User: The target is RnfG, an electron transport complex protein from Pseudomonadota.

Target sequence: MANFISTYTLKGYNGYIGVLIGIAPDNRQLLGVRVLNHKETPGLGDKIERRVSAWIEDFRGHSLQSRRFQVKKDGGDFDAFTGATITPRAVTELVGKTLQDWQDHQENHHGR

Starting nanobody, numbered sequentially like the target: QVQLVESGGGLVQAGGSLRLSCAASERLDSNYAVGWFRQAPGKEREFVAAIKLSGGSTDYADSVKGRFTISRDNNKNTISLQMNSLKPEDTAVYYCAAVRIVIRGGVISATQHWGQGTQVTVSS

Predicted starting complex, target first:
């Protein structure tokens, strides 16, 4: 059964960004990421929205084993926007942290 | 209706310390997260630190880890940022922000409030 996680980060350029993260039944792969709401500036940080840019689609099918969830400027595998690094960095790191926390939660349930 | 007022900014020499306070006009319940942001002239506003009031978990920008500490005061209406080992690069207007987040049935409702800012100047 797939798992869907609603979560947020405060690290966007204008603070709050809320997202929905789909995790495949293997508990490792992303089904996808969608922005639920945000306070980002139109024409810059709003490119995290699917209706504005396909950027958010680049998460689909990836896992912590297949990608480093940081923007390329930080040594990771995900693009930023031309002229705007803060917002795509925030979303990318949130997705990676959410996958890591999910994986840690599954591993802890194997302990007594 | 929530109003935030920052205080504690000022001029300090490099290596010094300041403690910023963010006072809320009403009690912040456990659905809040509170953060500090800063903006230097000619630069983008950047995240500094945040605390989730539901469990006290904290997060920090890499540039301030080990030097800054965010905390909630006992009265729960005040969030503080202790800034140690200050550098000229920390010079900025510091803003407090509070966001109330409720997640029900996969829907996130978020209401965000910002303070007016307090100037921090670190001289060499």
């Amino acid at each position: 059964m797939a798992n869907f996680i609603s979560t947020y980060t405060l690290k966007g350029y204008n603070g709050y960004i809320g997202v929905l993260i789909g995790i495949a039944p293997d508990n490792r792969q992303l089904l996808g990421v969608r922005v639920l709401n945000h306070k980002e500036t139109p024409g810059l940080g709003d490119k995290i929205e699917r209706r504005v840019s396909a950027w958010i689609e680049d998460f689909r099918g990836h896992s912590l084993q297949s990608r480093r969830f940081q923007v390329k400027k930080d040594g990771g595998d995900f693009d930023a926007f031309t002229g705007a690094t803060i917002t795509p960095r925030a979303v990318t790191e949130l997705v990676g942290k959410t996958l890591q926390d999910w994986q840690d939660h599954q591993e802890n349930h194997h302990g007594r | 209706q929530v109003q935030l007022v920052e205080s504690g900014g000022g001029l300090v020499q490099a290596g010094g310390s300041l403690r910023l306070s963010c006072a809320a006009s009403e009690r912040l319940d456990s659905n809040y997260a509170v953060g500090w942001f800063r903006q230097a002239p000619g630069k983008e506003r950047e995240f500094v630190a945040a605390i989730k009031l539901s469990g006290g978990s904290t997060d920090y920008a890499d540039s301030v880890k080990g030097r800054f500490t965010i905390s909630r005061d006992n009265n729960k209406n005040t969030i503080s940022l202790q800034m140690n080992s200050l550098k000229p690069e920390d010079t900025a207007v510091y803003y407090c922000a509070a966001v109330r987040i409720v997640i029900r049935g996969g829907v996130i409702s978020a209401t965000q409030h910002w303070g007016q800012g307090t100037q921090v100047t670190v001289s060499s």

Every structure and binding effect here is computed, not measured.

The first candidate swaps the binder's D to Y at position 59 and I to E at position 101. D59 forms a salt bridge with target K11, and I101 rests against target Y8 and Y16. How is the thermodynamic favourability of binding affected?

Model: It is predicted to go down, with no reliable placement of the binder. Losing a charge pair or putting a charge against aromatic rings could each be responsible.

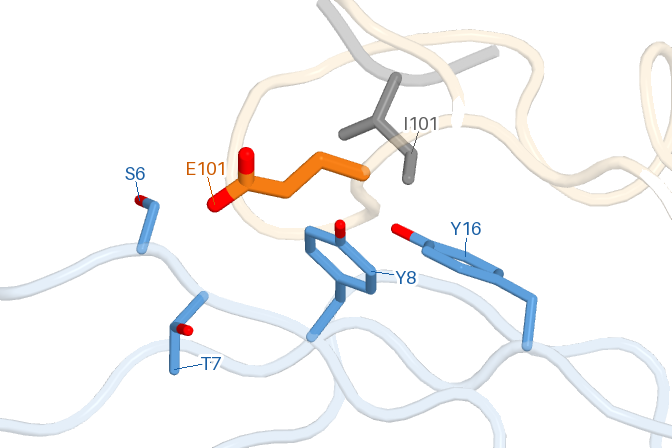
I to E at 101, overlaid on the earlier pose near target Y8 and Y16, with the old side chain gray, the new orange and the target blue. Throughout, dashed lines are the polar contacts of just the one model drawn; the text goes by what most predictions agree on, which may be fewer bonds.

User: Next come I to L at position 103 and I to S at position 108. I103 grazes target S6, while I108 contacts target S6, T7, Y16 and L36 and makes a backbone hydrogen bond to N37. Is binding tightened or loosened?

Model: Loosened, by the look of the prediction, which leaves the pose uncertain. Serine probably cannot fill isoleucine's space, though neither swap is tested alone.

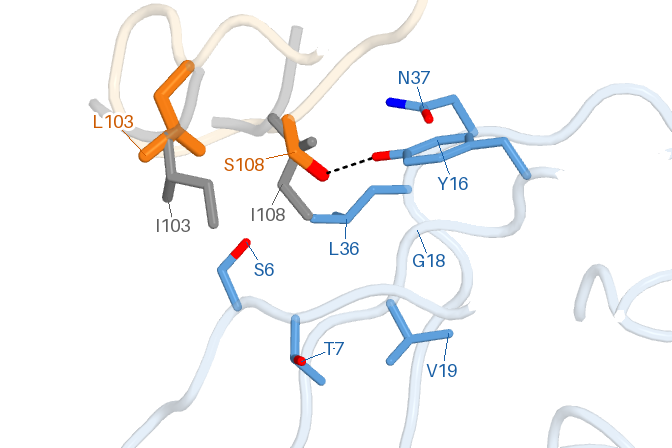
The swaps at 103 and 108, with target S6, T7, Y16 and L36.

User: Can I to F at position 101, against target Y8 and Y16, out-bind the running best?

Model: No, it is predicted to fall short, without a dependable pose. A rigid ring may fit poorly beside those tyrosines.

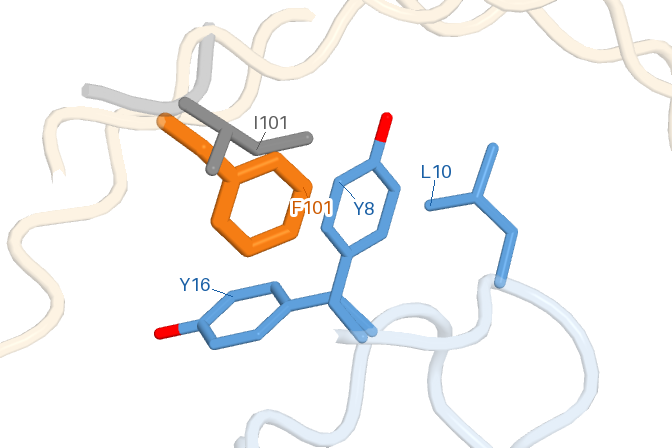
I to F at 101, with target Y8, L10 and Y16.

User: Take A to Y at position 50 and I to Y at position 103, where the old residues only brush target L10 and S6, respectively. What happens to the favourability of binding?

Model: It goes up in the prediction, making this the running best. Y50 settles against target L10, Y103 skims target Y8, and binder A110 gains a backbone hydrogen bond to target K39. Covering the hydrophobic L10 plausibly helps, but the swaps share the credit.

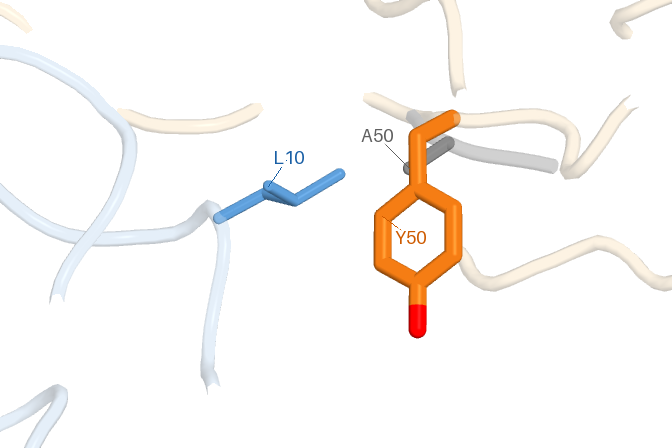
A to Y at 50, with target L10.

User: With I to P at position 101, again at the contact with target Y8 and Y16, is binding tightened or loosened?

Model: Loosened, as modelled, and the placement is unreliable. Proline may distort the CDR3 loop and offers less reach toward the rings.

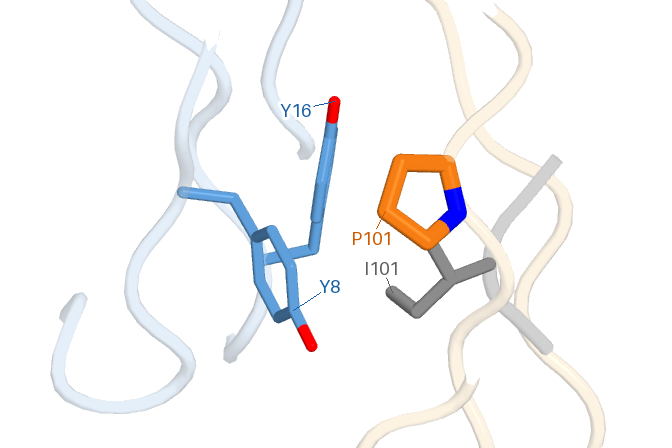
I to P at 101, with target Y8 and Y16.

User: Consider V to I at position 99 and A to L at position 110. V99 touches target L10 and Y16; A110 touches Y16 and bonds to K39. Can this candidate out-bind the running best?

Model: No, it is predicted to fall far short, with no trustworthy pose. Enlarging both residues may overcrowd target Y16.

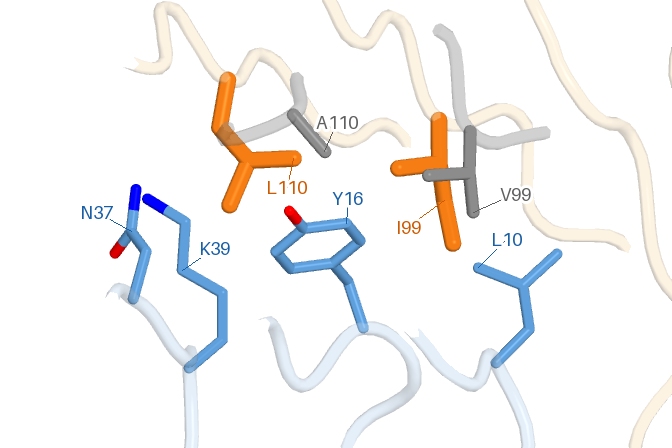
The swaps at 99 and 110, with target L10, Y16 and K39.

User: How do V to I at position 99 and A to T at position 110, at those same contacts, affect favourability?

Model: It is expected to go down, again with an uncertain pose. The drop is milder than with leucine, suggesting that added bulk at 110 matters.

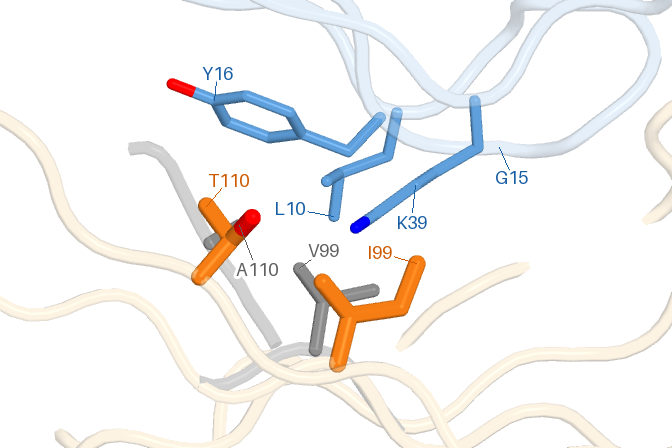
V to I at 99 and A to T at 110, with target L10, Y16 and K39.

User: Binder G106 has only a backbone hydrogen bond to target S6. With G to F at position 106, is binding tightened or loosened?

Model: Tightened, by the look of the model, and this becomes the running best. F106 keeps the bond and lies against target F4 and L20, probably covering a hydrophobic patch that glycine cannot reach.

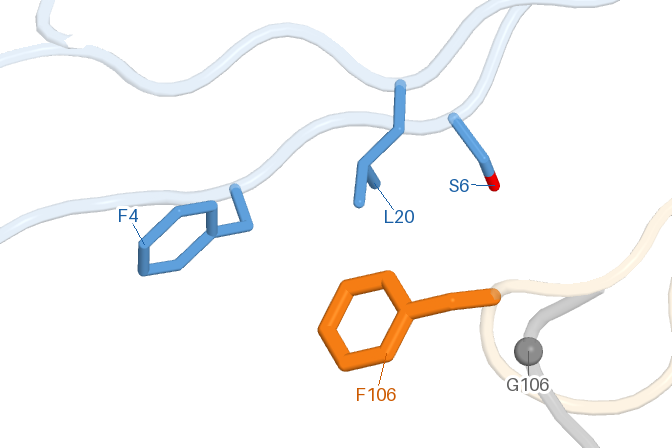
G to F at 106, with target F4, S6 and L20.

User: Now A to L at position 110, beside target Y16 and K39, joins Q to K at position 112. Q112 hydrogen-bonds to the backbone of target N14 and Y16 and touches K39. Can this out-bind the running best?

Model: No, it is predicted to trail badly, with no convincing pose. Leucine may crowd the site, and lysine may repel target K39.

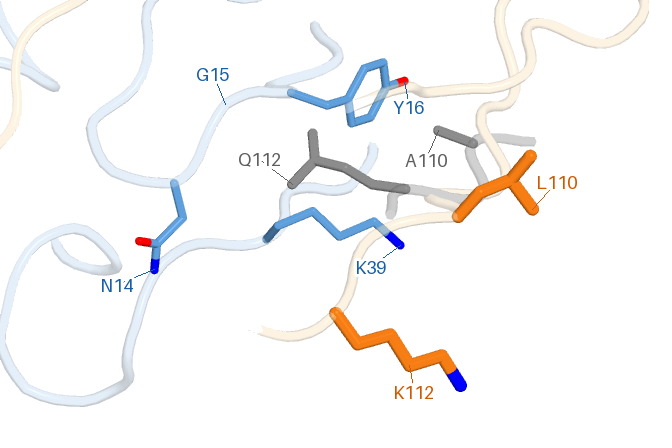
The swaps at 110 and 112, overlaid on the earlier pose near target N14, Y16 and K39.

User: Binder K52 now just grazes target Y8. How does K to R at position 52 affect favourability?

Model: It is essentially unaffected in the prediction, so the running best keeps lysine. R52 hydrogen-bonds to target Y8, perhaps gaining little because water could satisfy the same groups.

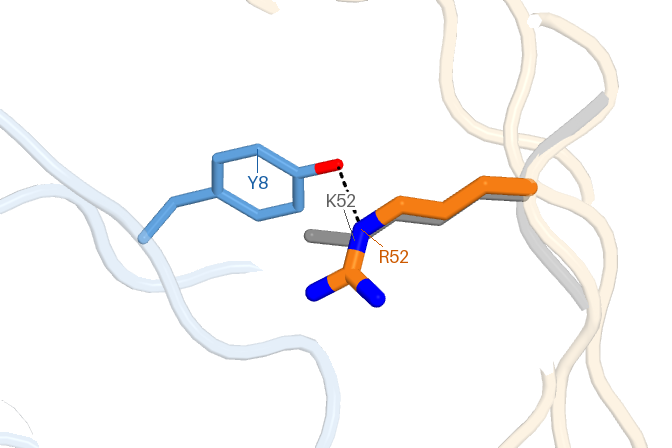
K to R at 52, with target Y8.

User: With A to W at position 110, where alanine meets target Y16 and K39, is binding tightened or loosened?

Model: Greatly loosened, as computed, and no pose is reliable. This single swap suggests there is little spare room at 110.

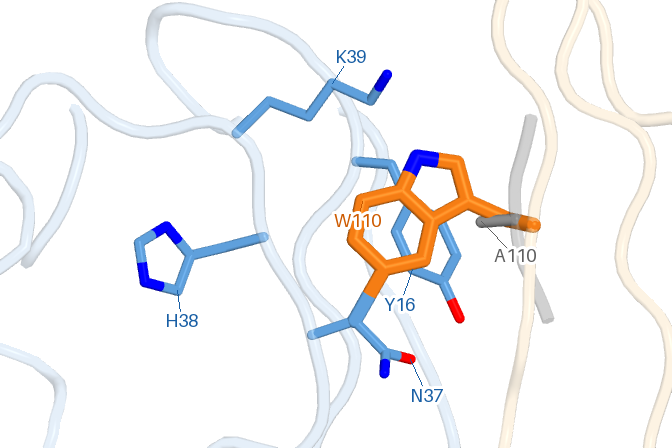
A to W at 110, with target Y16, N37, H38 and K39.

User: Pair K to R at position 52, at the edge of target Y8, with I to L at position 101, against Y8 and Y16. Can that out-bind the running best?

Model: Yes, it is predicted to, and both swaps carry forward. L101 retains contact with both tyrosines. R52 now lies against target Y8 and hydrogen-bonds to its backbone and to T7, while binder Y50 reaches target T9. Since arginine alone ties, leucine's different branching may let this region seat better, though leucine is never tested alone.

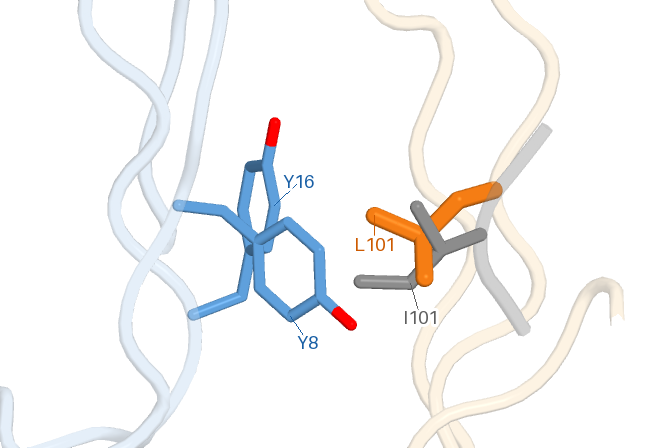
I to L at 101, with target Y8 and Y16.

User: What about Y to A at position 50 and R to K at position 52? Y50 covers target T9 and L10, and R52 holds T7 and Y8. How is favourability affected?

Model: It goes down sharply in the prediction. A50 hardly reaches target L10, and K52 touches Y8 without the hydrogen bonds. Together, tyrosine and arginine seem to anchor this stretch of the target.

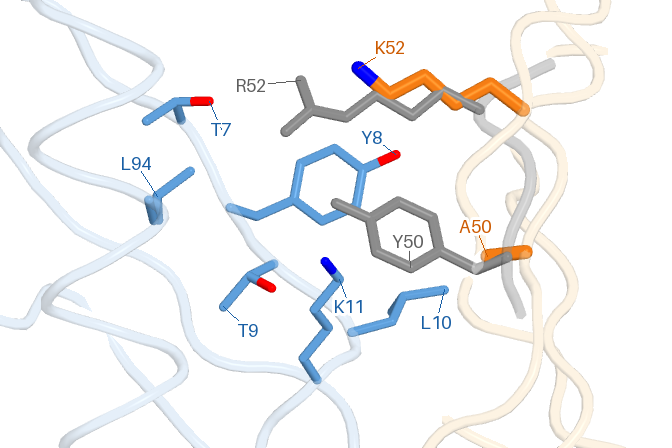
The swaps at 50 and 52, with target T7 through K11.

User: With Q to E at position 112, which bonds to the backbone of target N14 and Y16 and touches K39, is binding tightened or loosened?

Model: Much loosened, according to the model. E112 gains a salt bridge with target K39 but loses those backbone bonds, and the bond from binder A110 to K39 disappears too. Glutamine's amide can donate hydrogen bonds, which glutamate cannot, and the charge pair apparently fails to compensate.

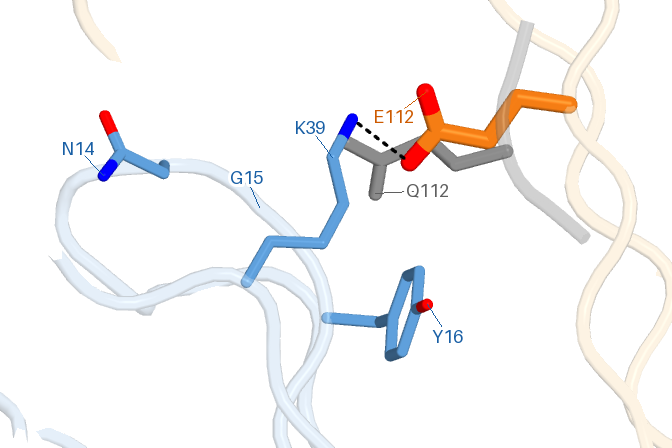
Q to E at 112, with target N14, Y16 and K39.

User: Next are Y to Q at position 50, over target T9 and L10, and S to G at position 109, which skims target N37. Can this candidate out-bind the running best?

Model: No, it is predicted to fall well short. Q50 touches target L10 and bonds to its backbone but gives up T9, and G109 makes only glancing contacts. Binder F106 also loses its bond to target S6. The missing ring or a more flexible CDR3 could be the cause.

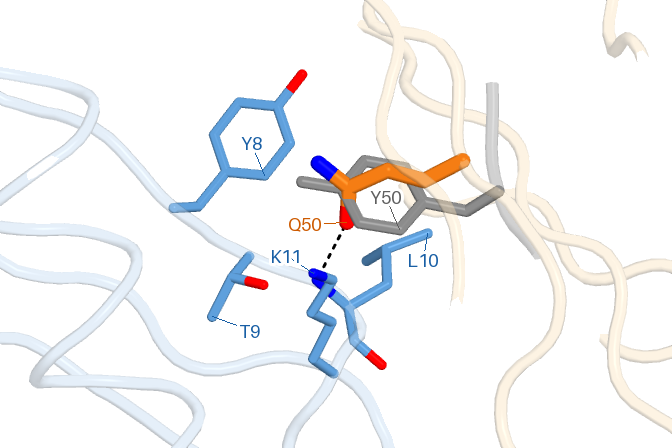
Y to Q at 50, with target Y8 through K11.

User: Take A to T at position 33, which touches target Y8, and F to N at position 106, which covers target F4 and L20 and bonds to S6. What happens to favourability?

Model: The computed favourability drops steeply. T33 meets target L10 instead, N106 keeps only the backbone bond, and binder R52 loses its hydrogen bonds. Uncovering the hydrophobic patch is a likely cost, though threonine may also shift the pose.

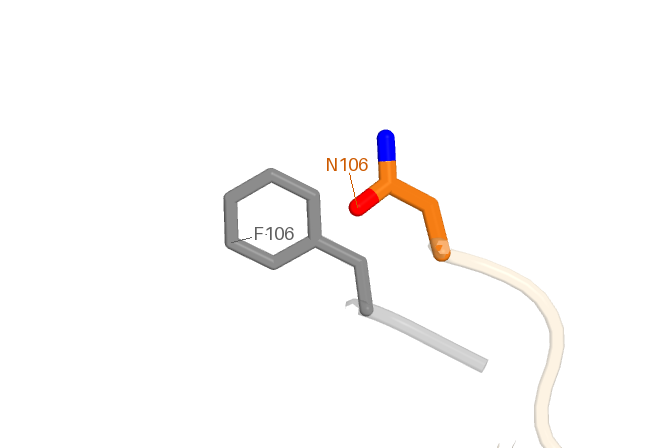
F to N at 106, with the old binder overlaid on the new pose and no target residue near enough to draw.

User: Now try F to I at position 106, on target F4 and L20, and Q to H at position 112, bonded to target N14 and Y16. Is binding tightened or loosened?

Model: Considerably loosened, by the look of the prediction. I106 still bonds to target S6 but misses F4 and L20, so hydrophobicity without reach seems insufficient. H112 holds target Y16 but loses N14. Either change could explain the drop.

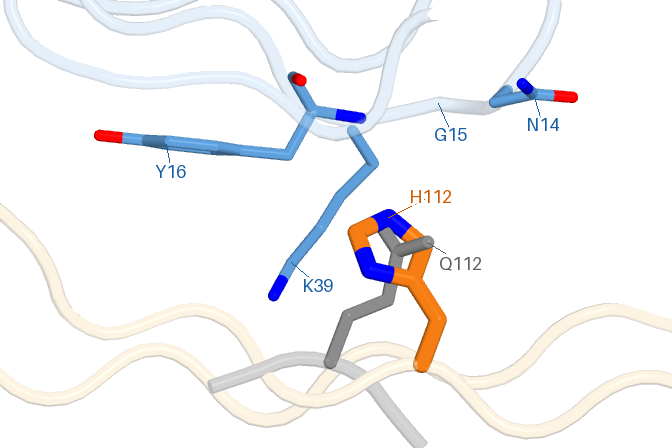
Q to H at 112, with target N14, Y16 and K39.

User: Can R to G at position 52, where arginine grips target T7 and Y8, out-bind the running best?

Model: No, it is predicted to fall far behind. G52 scarcely meets target Y8, and binder Y50 slips off target T9. Arginine appears to support its neighbour as well as making its own bonds.

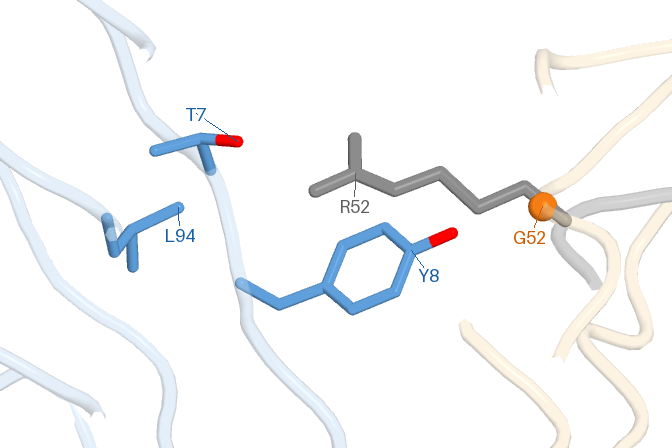
R to G at 52, with target T7, Y8 and L94.

User: How is favourability affected by F to R at position 106, on target F4, L20 and S6, with A to M at position 110, beside target Y16 and K39?

Model: It is expected to go down a long way. R106 merely brushes target S6, while M110 touches Y16 and K39 without the backbone bond. A charge probably suits the hydrophobic patch poorly, and methionine may be too large.

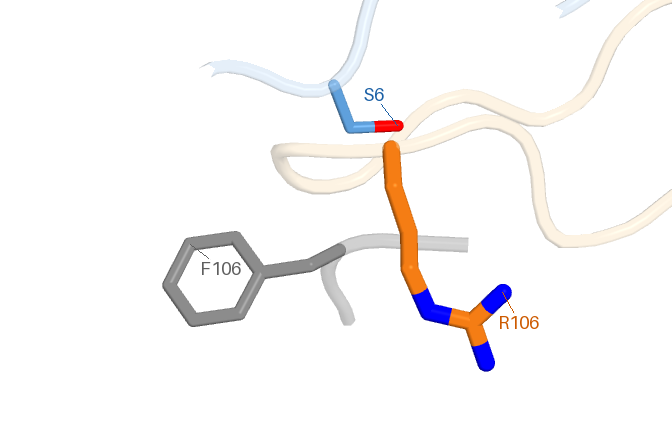
F to R at 106, with the old binder overlaid on the new pose near target S6.

User: Which design comes out best overall?

Model: The one carrying Y50, R52, L101, Y103 and F106. It is predicted to bind far better than the start, with moderate confidence in the interface.

Its sequence: QVQLVESGGGLVQAGGSLRLSCAASERLDSNYAVGWFRQAPGKEREFVAYIRLSGGSTDYADSVKGRFTISRDNNKNTISLQMNSLKPEDTAVYYCAAVRLVYRGFVISATQHWGQGTQVTVSS

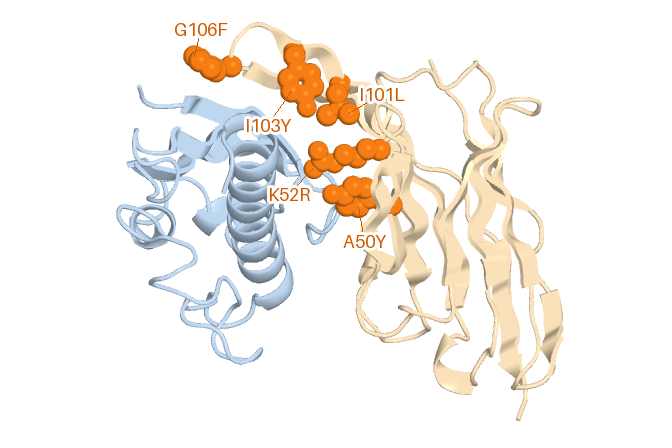
The final complex, with the target pale blue, the binder pale orange and the changed side chains as orange spheres.

User: What does this target want from a binder?

Model: The predictions favour an aromatic ring at binder position 106 to cover target F4 and L20, tyrosine at 50 over target T9 and L10, and arginine at 52 along target T7 and Y8, paired with leucine at 101 against target Y8 and Y16. They also favour a small alanine at 110 and a neutral glutamine at 112 that bonds to the target's backbone. Binder V99, I108 and the salt bridge from D59 to target K11 look worth keeping, though none is tested alone, and the contribution of Y103 is unresolved.

They disfavour bulk at 110, a ring or proline at 101, and probably a charge there too. Stripping the side chain from 52 or putting glutamate at 112 is costly in the models, and every candidate that gives up the ring at 50 or 106 fares much worse.